User: The target is an XRE family transcriptional regulator from Desulfuromonadia, possibly a single domain of it: MTRNSLSKEGLPTPAQQAVEVLGRNIRIARKRRGWSLDEMAGSMLVTRKTLSRLENGDPAVGLSVLAAALHVLNMTDDLKKVATPESDSVGMFYEKQRLPRRVGKKKTSADDLDF

The starting design is a minibinder of 82 residues: MSQELYEEGKRLAIEASRLIENEAPEDELEDAIRRLERMERRLRRGLREDPEQAWLYRYAIREVRKFIREARAVLRRKRARQ

Computed backbone of the complex, before any changes:
């Protein structure tokens, strides 16, 4: 049972664990491609140390470094799948509560954003 | 970003990372710094000429500047020991 406490970096433990899983996933993807730390870090234009920190789940590594890693791996679509509106059941519940029964009949300005 | 600029940046990043980690001789670090500074100028030119990729150029410029700072820090440590 994981205690609900902060990590050394100041994250709640579940968030730190998620970042560690993400780092391990990136390491696996790099190794599957046969890339050394030096080669992949070079492709990302970062030091070997910065990539190693990302792979070890250091949450102080910037978002741009994570995005660069996914870009080099050709896995940016995975980032697009994080926190999608359709995966947000809590948010959809609140949205349905605010939607009056007449909204669909009035063709509100929200319909103007339908593309 | 052009393929040529990107490939040069990658090779330079790999080399600079190794020189810094190994605390290479001062002349090699100074040469790497000069090449990194030239790369930064090319990237800043690219940022002005291709604003649609501005985030990529800004990212690359930030990382090149980190390489320069780290290489200079190694030089300072080596010179303090002399």
């Amino acid at each position: 049972m994981t205690r609900n406490s902060l990590s050394k970096e100041g994250l709640p433990t579940p968030a730190q664990q998620a970042v560690e899983v993400l780092g391990r996933n990136i390491r696996i993807a790099r190794k599957r491609r046969g890339w050394s730390l030096d080669e992949m870090a070079g492709s990302m234009l970062v030091t070997r140390k910065t990539l190693s920190r990302l792979e070890n789940g250091d949450p102080a590594v910037g978002l741009s470094v994570l995005a660069a890693a996914l870009h080099v791996l050709n896995m940016t679509d995975d980032l697009k799948k994080v926190a999608t509106p359709e995966s947000d059941s809590v948010g959809m519940f609140y949205e349905k509560q605010r939607l009056p029964r007449r909204v669909g009949k009035k063709k509100t300005s929200a319909d103007d954003l339908d593309f | 970003m052009s393929q040529e600029l990107y490939e040069e940046g990658k090779r330079l990043a790999i080399e600079a990372s190794r020189l810094i980690e190994n605390e290479a001789p001062e002349d090699e670090l100074e040469d790497a710094i000069r090449r990194l500074e030239r790369m930064e100028r090319r990237l800043r030119r690219g940022l002005r000429e291709d604003p649609e990729q501005a985030w990529l150029y800004r990212y690359a410029i930030r990382e090149v500047r980190k390489f320069i700072r780290e290489a200079r820090a190694v030089l300072r440590r080596k010179r303090a020991r002399q």

Where do they meet?

Expert: The site centers on the target's L45, V46 and T47 loop and the helices around it. From binder helix 1, Y6 and K10 hydrogen-bond to target S43, I14 rests on G42, S17 bonds to the R48 backbone, and R18 forms a salt bridge with D38. From helix 3, Y59 bonds to the target's M44 backbone and lies against S64 and A68, R62 bonds to S64, and E63 and F67 cover the loop. All structures and effects on binding here are computed, not measured.

User: What does E63Q do to the binder?

Expert: It is predicted to improve binding. E63 lies against target L45 and V46, while Q63 keeps just the L45 contact. A neutral amide may be easier than a charge to place beside these nonpolar side chains. Elsewhere, binder Y6 settles against target S43 and S17 against T47, although R62 loses its bond to S64. This mutant becomes the parent sequence, the best so far and the basis for further substitutions.

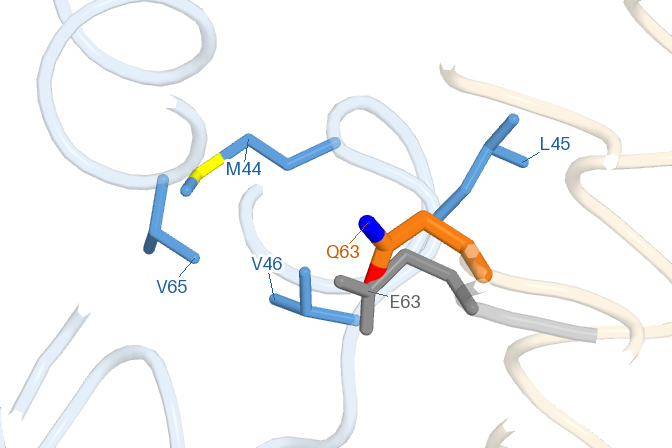
E63Q beside target M44, L45, V46 and V65, with the old side chain gray, the new one orange and target residues blue. Each close-up shows one of several predicted models, with close polar atoms joined by dashes; a bond that most other predictions lack is treated as absent in the text.

User: And Q3E/F67L?

Expert: Predicted affinity falls sharply. Binder position 3 has no lasting target contact with either residue. F67 spans target L45, V46 and T47, whereas leucine only grazes T47. Losing the ring's broad surface is the likelier cause, though the two substitutions are not separated.

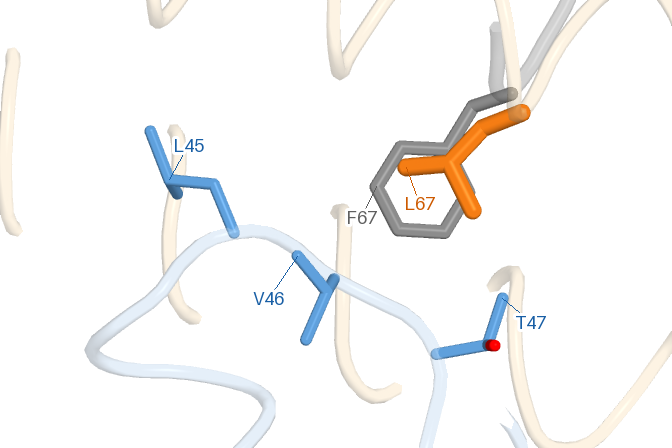
F67L with target L45, V46 and T47.

User: What about I14G/S17L?

Expert: This is a much poorer predicted binder, with no reliable placement on the target. In the parent sequence, I14 meets target G42, and S17 touches T47 and bonds to the R48 backbone. Glycine removes a side chain and can loosen a helix, while leucine cannot make serine's side-chain hydrogen bond. Either could be responsible.

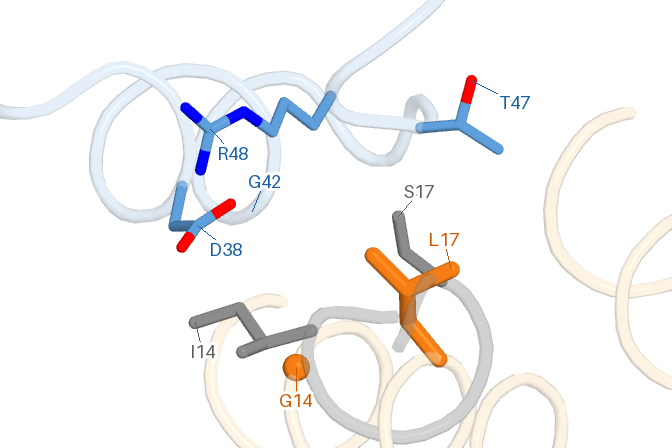
S17L and I14G near target D38, G42, T47 and R48.

User: How does K10A fare?

Expert: The modelled interaction gets much weaker. K10 lies along target G42 and S43 and hydrogen-bonds to S43. Alanine retains only the G42 contact, and a new contact between binder I14 and target D38 does not compensate. Lysine's reach and polar tip both seem useful here.

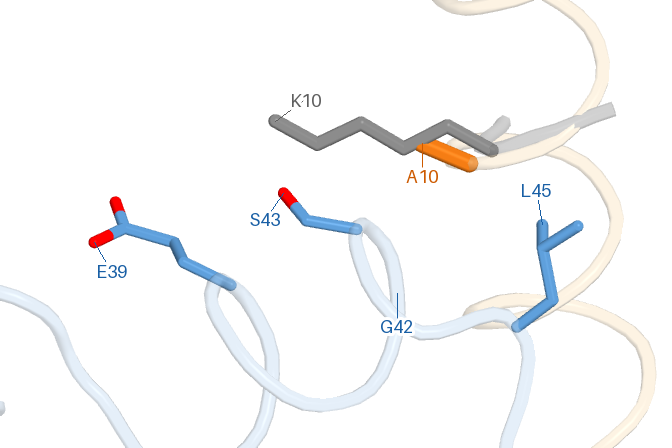
K10A alongside target E39, G42, S43 and L45.

User: What happens with F67Q?

Expert: It is predicted to impair binding. Glutamine still touches target T47 and adds a hydrogen bond to the L45 backbone, but gives up the ring's packing against L45 and V46. Even with binder R62 bonding to target S64 again, the trade is unfavorable, suggesting that nonpolar coverage is worth more here than a polar bond.

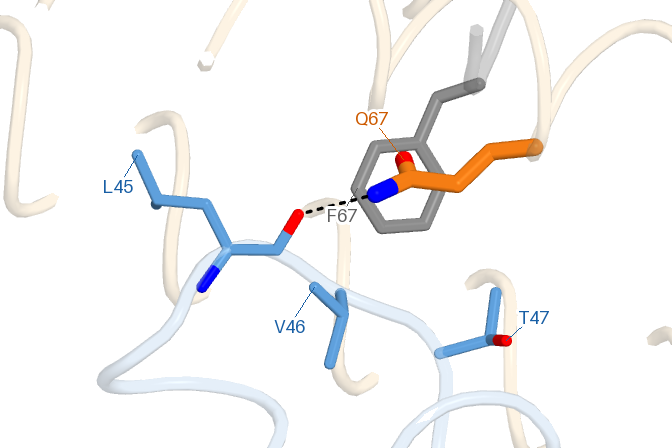
F67Q at target L45, V46 and T47.

User: And S17N?

Expert: Predicted affinity rises. Serine touches target T47 and bonds to the R48 backbone. Asparagine keeps both, adds a bond to the V46 backbone and nestles against R48. Its amide can both donate and accept hydrogen bonds, which probably suits this exposed backbone. Binder Y59 also gains target V65, R62 regains S64, and Y6 shifts its packing from S43 to L45, while K10 loses G42 and A13 loses L45. S17N joins E63Q in the parent sequence.

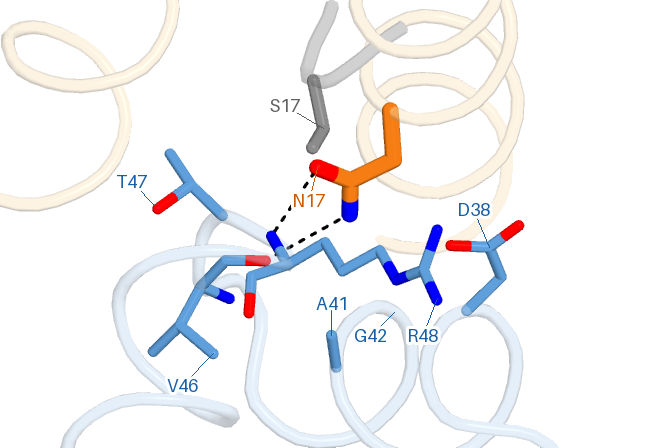
S17N among target D38, A41, G42, V46, T47 and R48.

User: What does W55S do?

Expert: Predicted binding is essentially unchanged. Neither tryptophan nor serine at this helix 3 position keeps in contact with the target, which fits the lack of effect. The parent sequence retains W55.

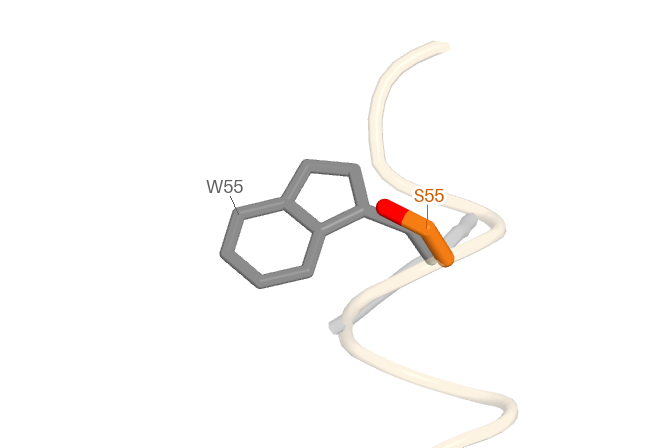
W55S, with no target residue close enough to draw.

User: What about F67N?

Expert: The modelled interaction gets far weaker, and the binder's position becomes uncertain. Asparagine is short and polar, so it presumably cannot replace the ring across target L45, V46 and T47. The amide that suits binder position 17 does not suit this spot.

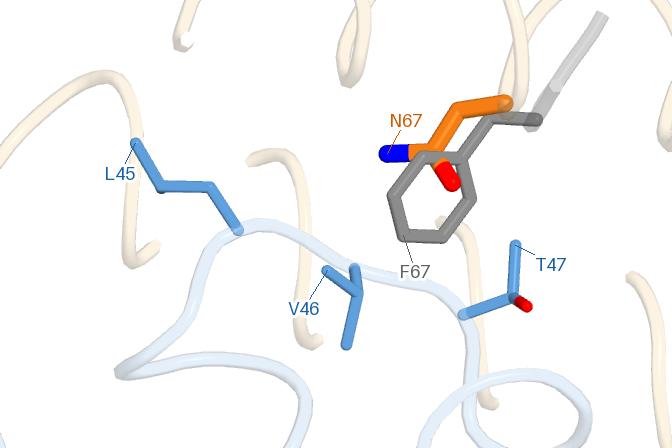
F67N next to target L45, V46 and T47.

User: How about I14T/F67M?

Expert: That mutant is a poorer predicted binder. I14 now only brushes target D38 and G42, and threonine likewise brushes G42. Methionine at 67 holds V46 but loses L45 and T47, and binder K10 loses its bond to target S43. A flexible nonpolar chain seems to cover less than the ring, though I14T may share the blame.

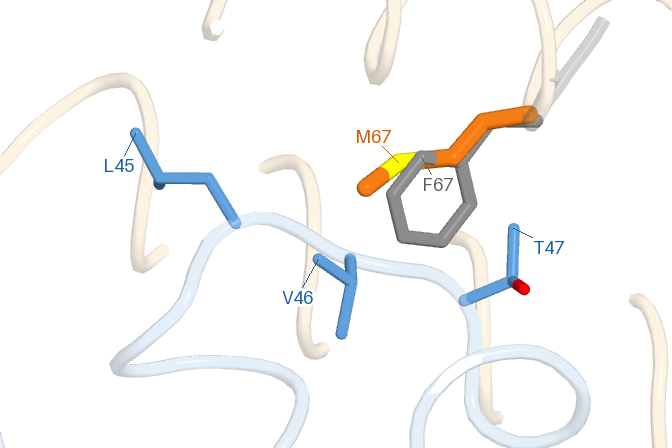
F67M against target L45, V46 and T47.

User: And Y6F/A13Y?

Expert: Predicted affinity drops steeply, with no trustworthy bound arrangement. Phenylalanine lacks the hydroxyl that lets Y6 bond to the target's S43 backbone. A13 sits just within reach of target G42 and L45, where tyrosine might be too bulky. Their separate effects are unknown.

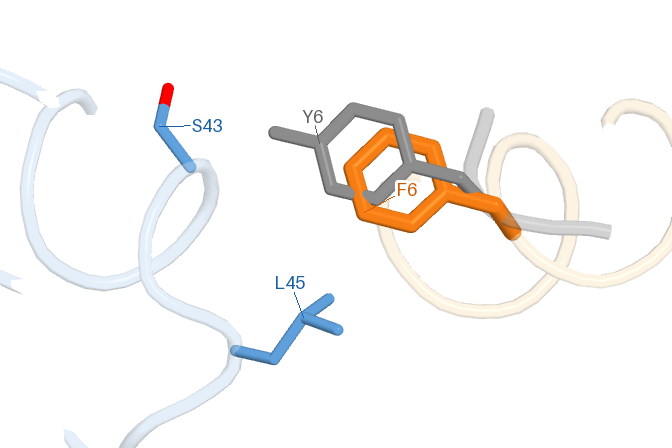
Y6F near target S43 and L45.

User: What is the effect of N17D?

Expert: It is predicted to impair binding. Aspartate keeps the contact with target T47 and the R48 backbone bond, and even forms a salt bridge with R48. However, it loses the V46 backbone bond, probably because a carboxylate has no hydrogen to donate, and it brings negative charge near target D38. Binder E70 also loses a hydrogen bond to target T47, and Y59 leaves V65.

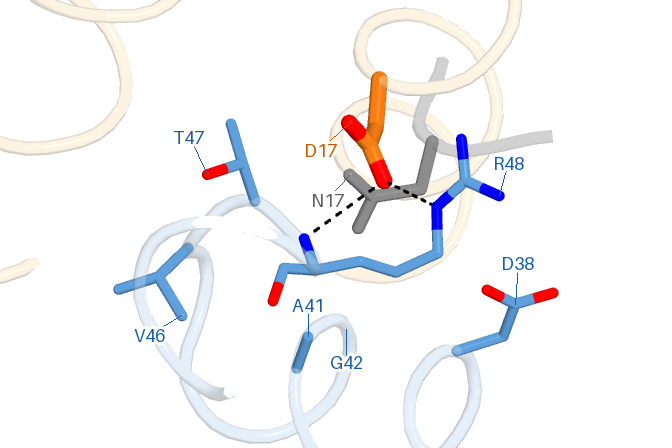
N17D among target D38, A41, G42, V46, T47 and R48.

User: What about A60V/F67Y?

Expert: The modelled interaction is much weaker, and no dependable complex emerges. A60 has no steady contact with the target, though a branched valine could disturb the binder's own helices. Tyrosine adds a hydroxyl to the ring covering target L45, V46 and T47. This pair alone cannot show which matters.

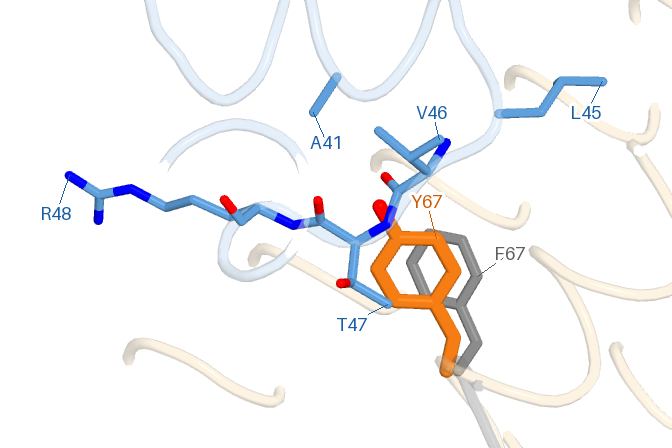
F67Y, laid onto the earlier design's pose, with target A41, L45, V46, T47 and R48.

User: How does Y6M/K66Q fare?

Expert: Predicted affinity falls. Y6 bonds to the target's S43 backbone and leans on L45, but methionine loses the bond and only skims L45. Q66 sits more firmly on target T47 than K66, which just grazes T47 and T50. Binder K10 also loses its S43 bond, and Y59 its V65 contact. The missing tyrosine is a plausible cause, but is not isolated.

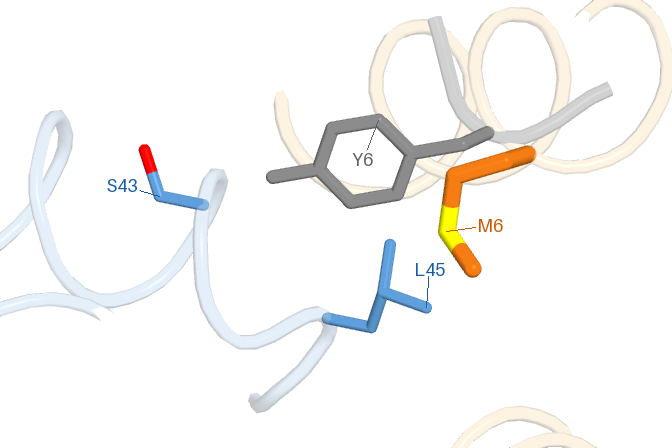
Y6M beside target S43 and L45.

User: And G9F/E21D?

Expert: This is a better predicted binder. G9 hardly reaches target L45, whereas phenylalanine presses against it, and binder K10 regains target G42. D21 keeps the salt bridge that E21 makes with target R48, but loses the packing against it and sits near the like-charged D38. The added nonpolar contact looks the likelier benefit, though neither substitution is tested alone. Both enter the parent sequence.

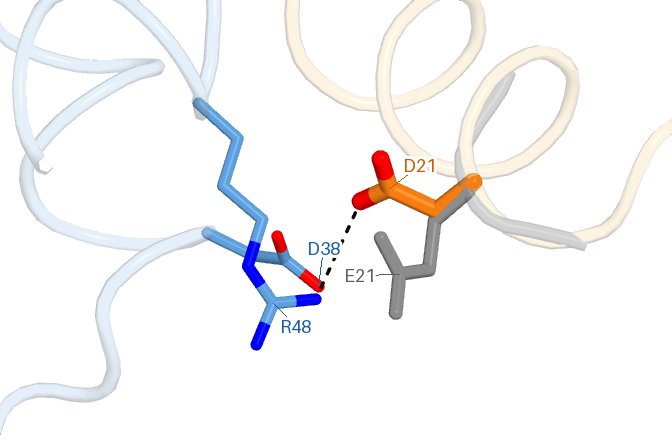
E21D with target D38 and R48.

User: What does I14M do?

Expert: The modelled interaction stays about the same. Methionine lies against target G42, where isoleucine only lightly touches D38 and G42. Meanwhile, binder K66 comes near the similarly charged target R53. These changes may cancel, or both may be minor. I14 stays.

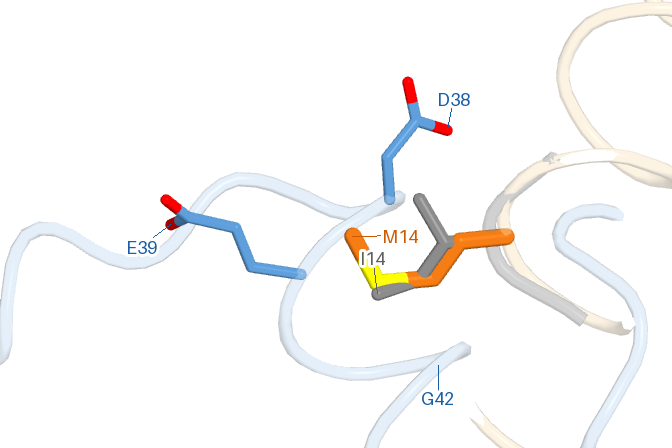
I14M near target D38, E39 and G42.

User: And F67Y by itself?

Expert: It is predicted to impair binding severely, leaving no convincing docked position. The hydroxyl alone is therefore enough to upset the model, without A60V. Where phenylalanine fits over target L45, V46 and T47, the extra group may lack room or a hydrogen-bond partner, but there are no reliable new contacts to confirm this.

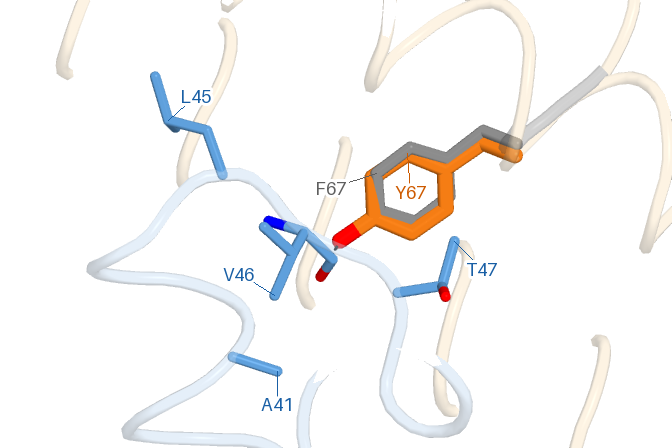
F67Y with target A41, L45, V46 and T47.

User: Which design is best overall?

Expert: It is G9F/S17N/E21D/E63Q, a far better predicted binder than the start, with a confidently modelled interface: MSQELYEEFKRLAIEANRLIDNEAPEDELEDAIRRLERMERRLRRGLREDPEQAWLYRYAIRQVRKFIREARAVLRRKRARQ

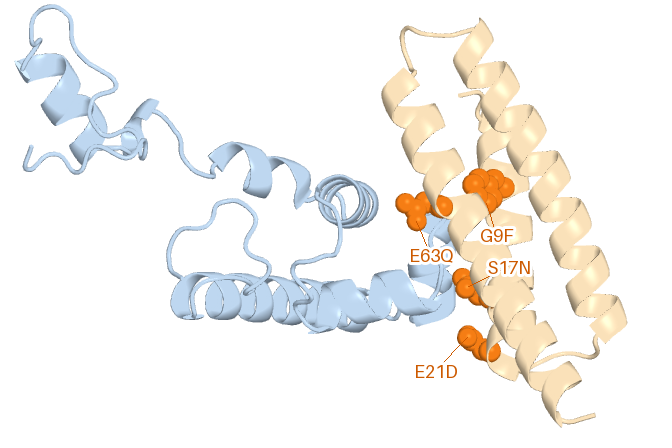
The whole final complex, with the target pale blue, the binder pale orange and side chains that differ from the start as orange spheres.

User: What does this target want from a binder?

Expert: The predictions favor nonpolar cover over the target's L45 to T47 loop, bordered by hydrogen bonds. Binder position 67 prefers phenylalanine to every alternative tried, and neutral glutamine does better than glutamate at 63. F9 adds contact with L45, though its benefit is known only together with D21, which pairs with target R48.

Around that core, the predictions favor asparagine at 17 for the target's V46 and R48 backbone, lysine at 10 for S43, and probably tyrosine at 6 for the S43 backbone. Binder Y59, R62 and E70 also bond to the target, at M44, S64 and T47 respectively, but are never varied. Position 55 tolerates serine, and 14 tolerates methionine.

They disfavor replacing or hydroxylating the ring at 67, shortening K10 to alanine, and putting a negative charge at 17, even when it gains a salt bridge.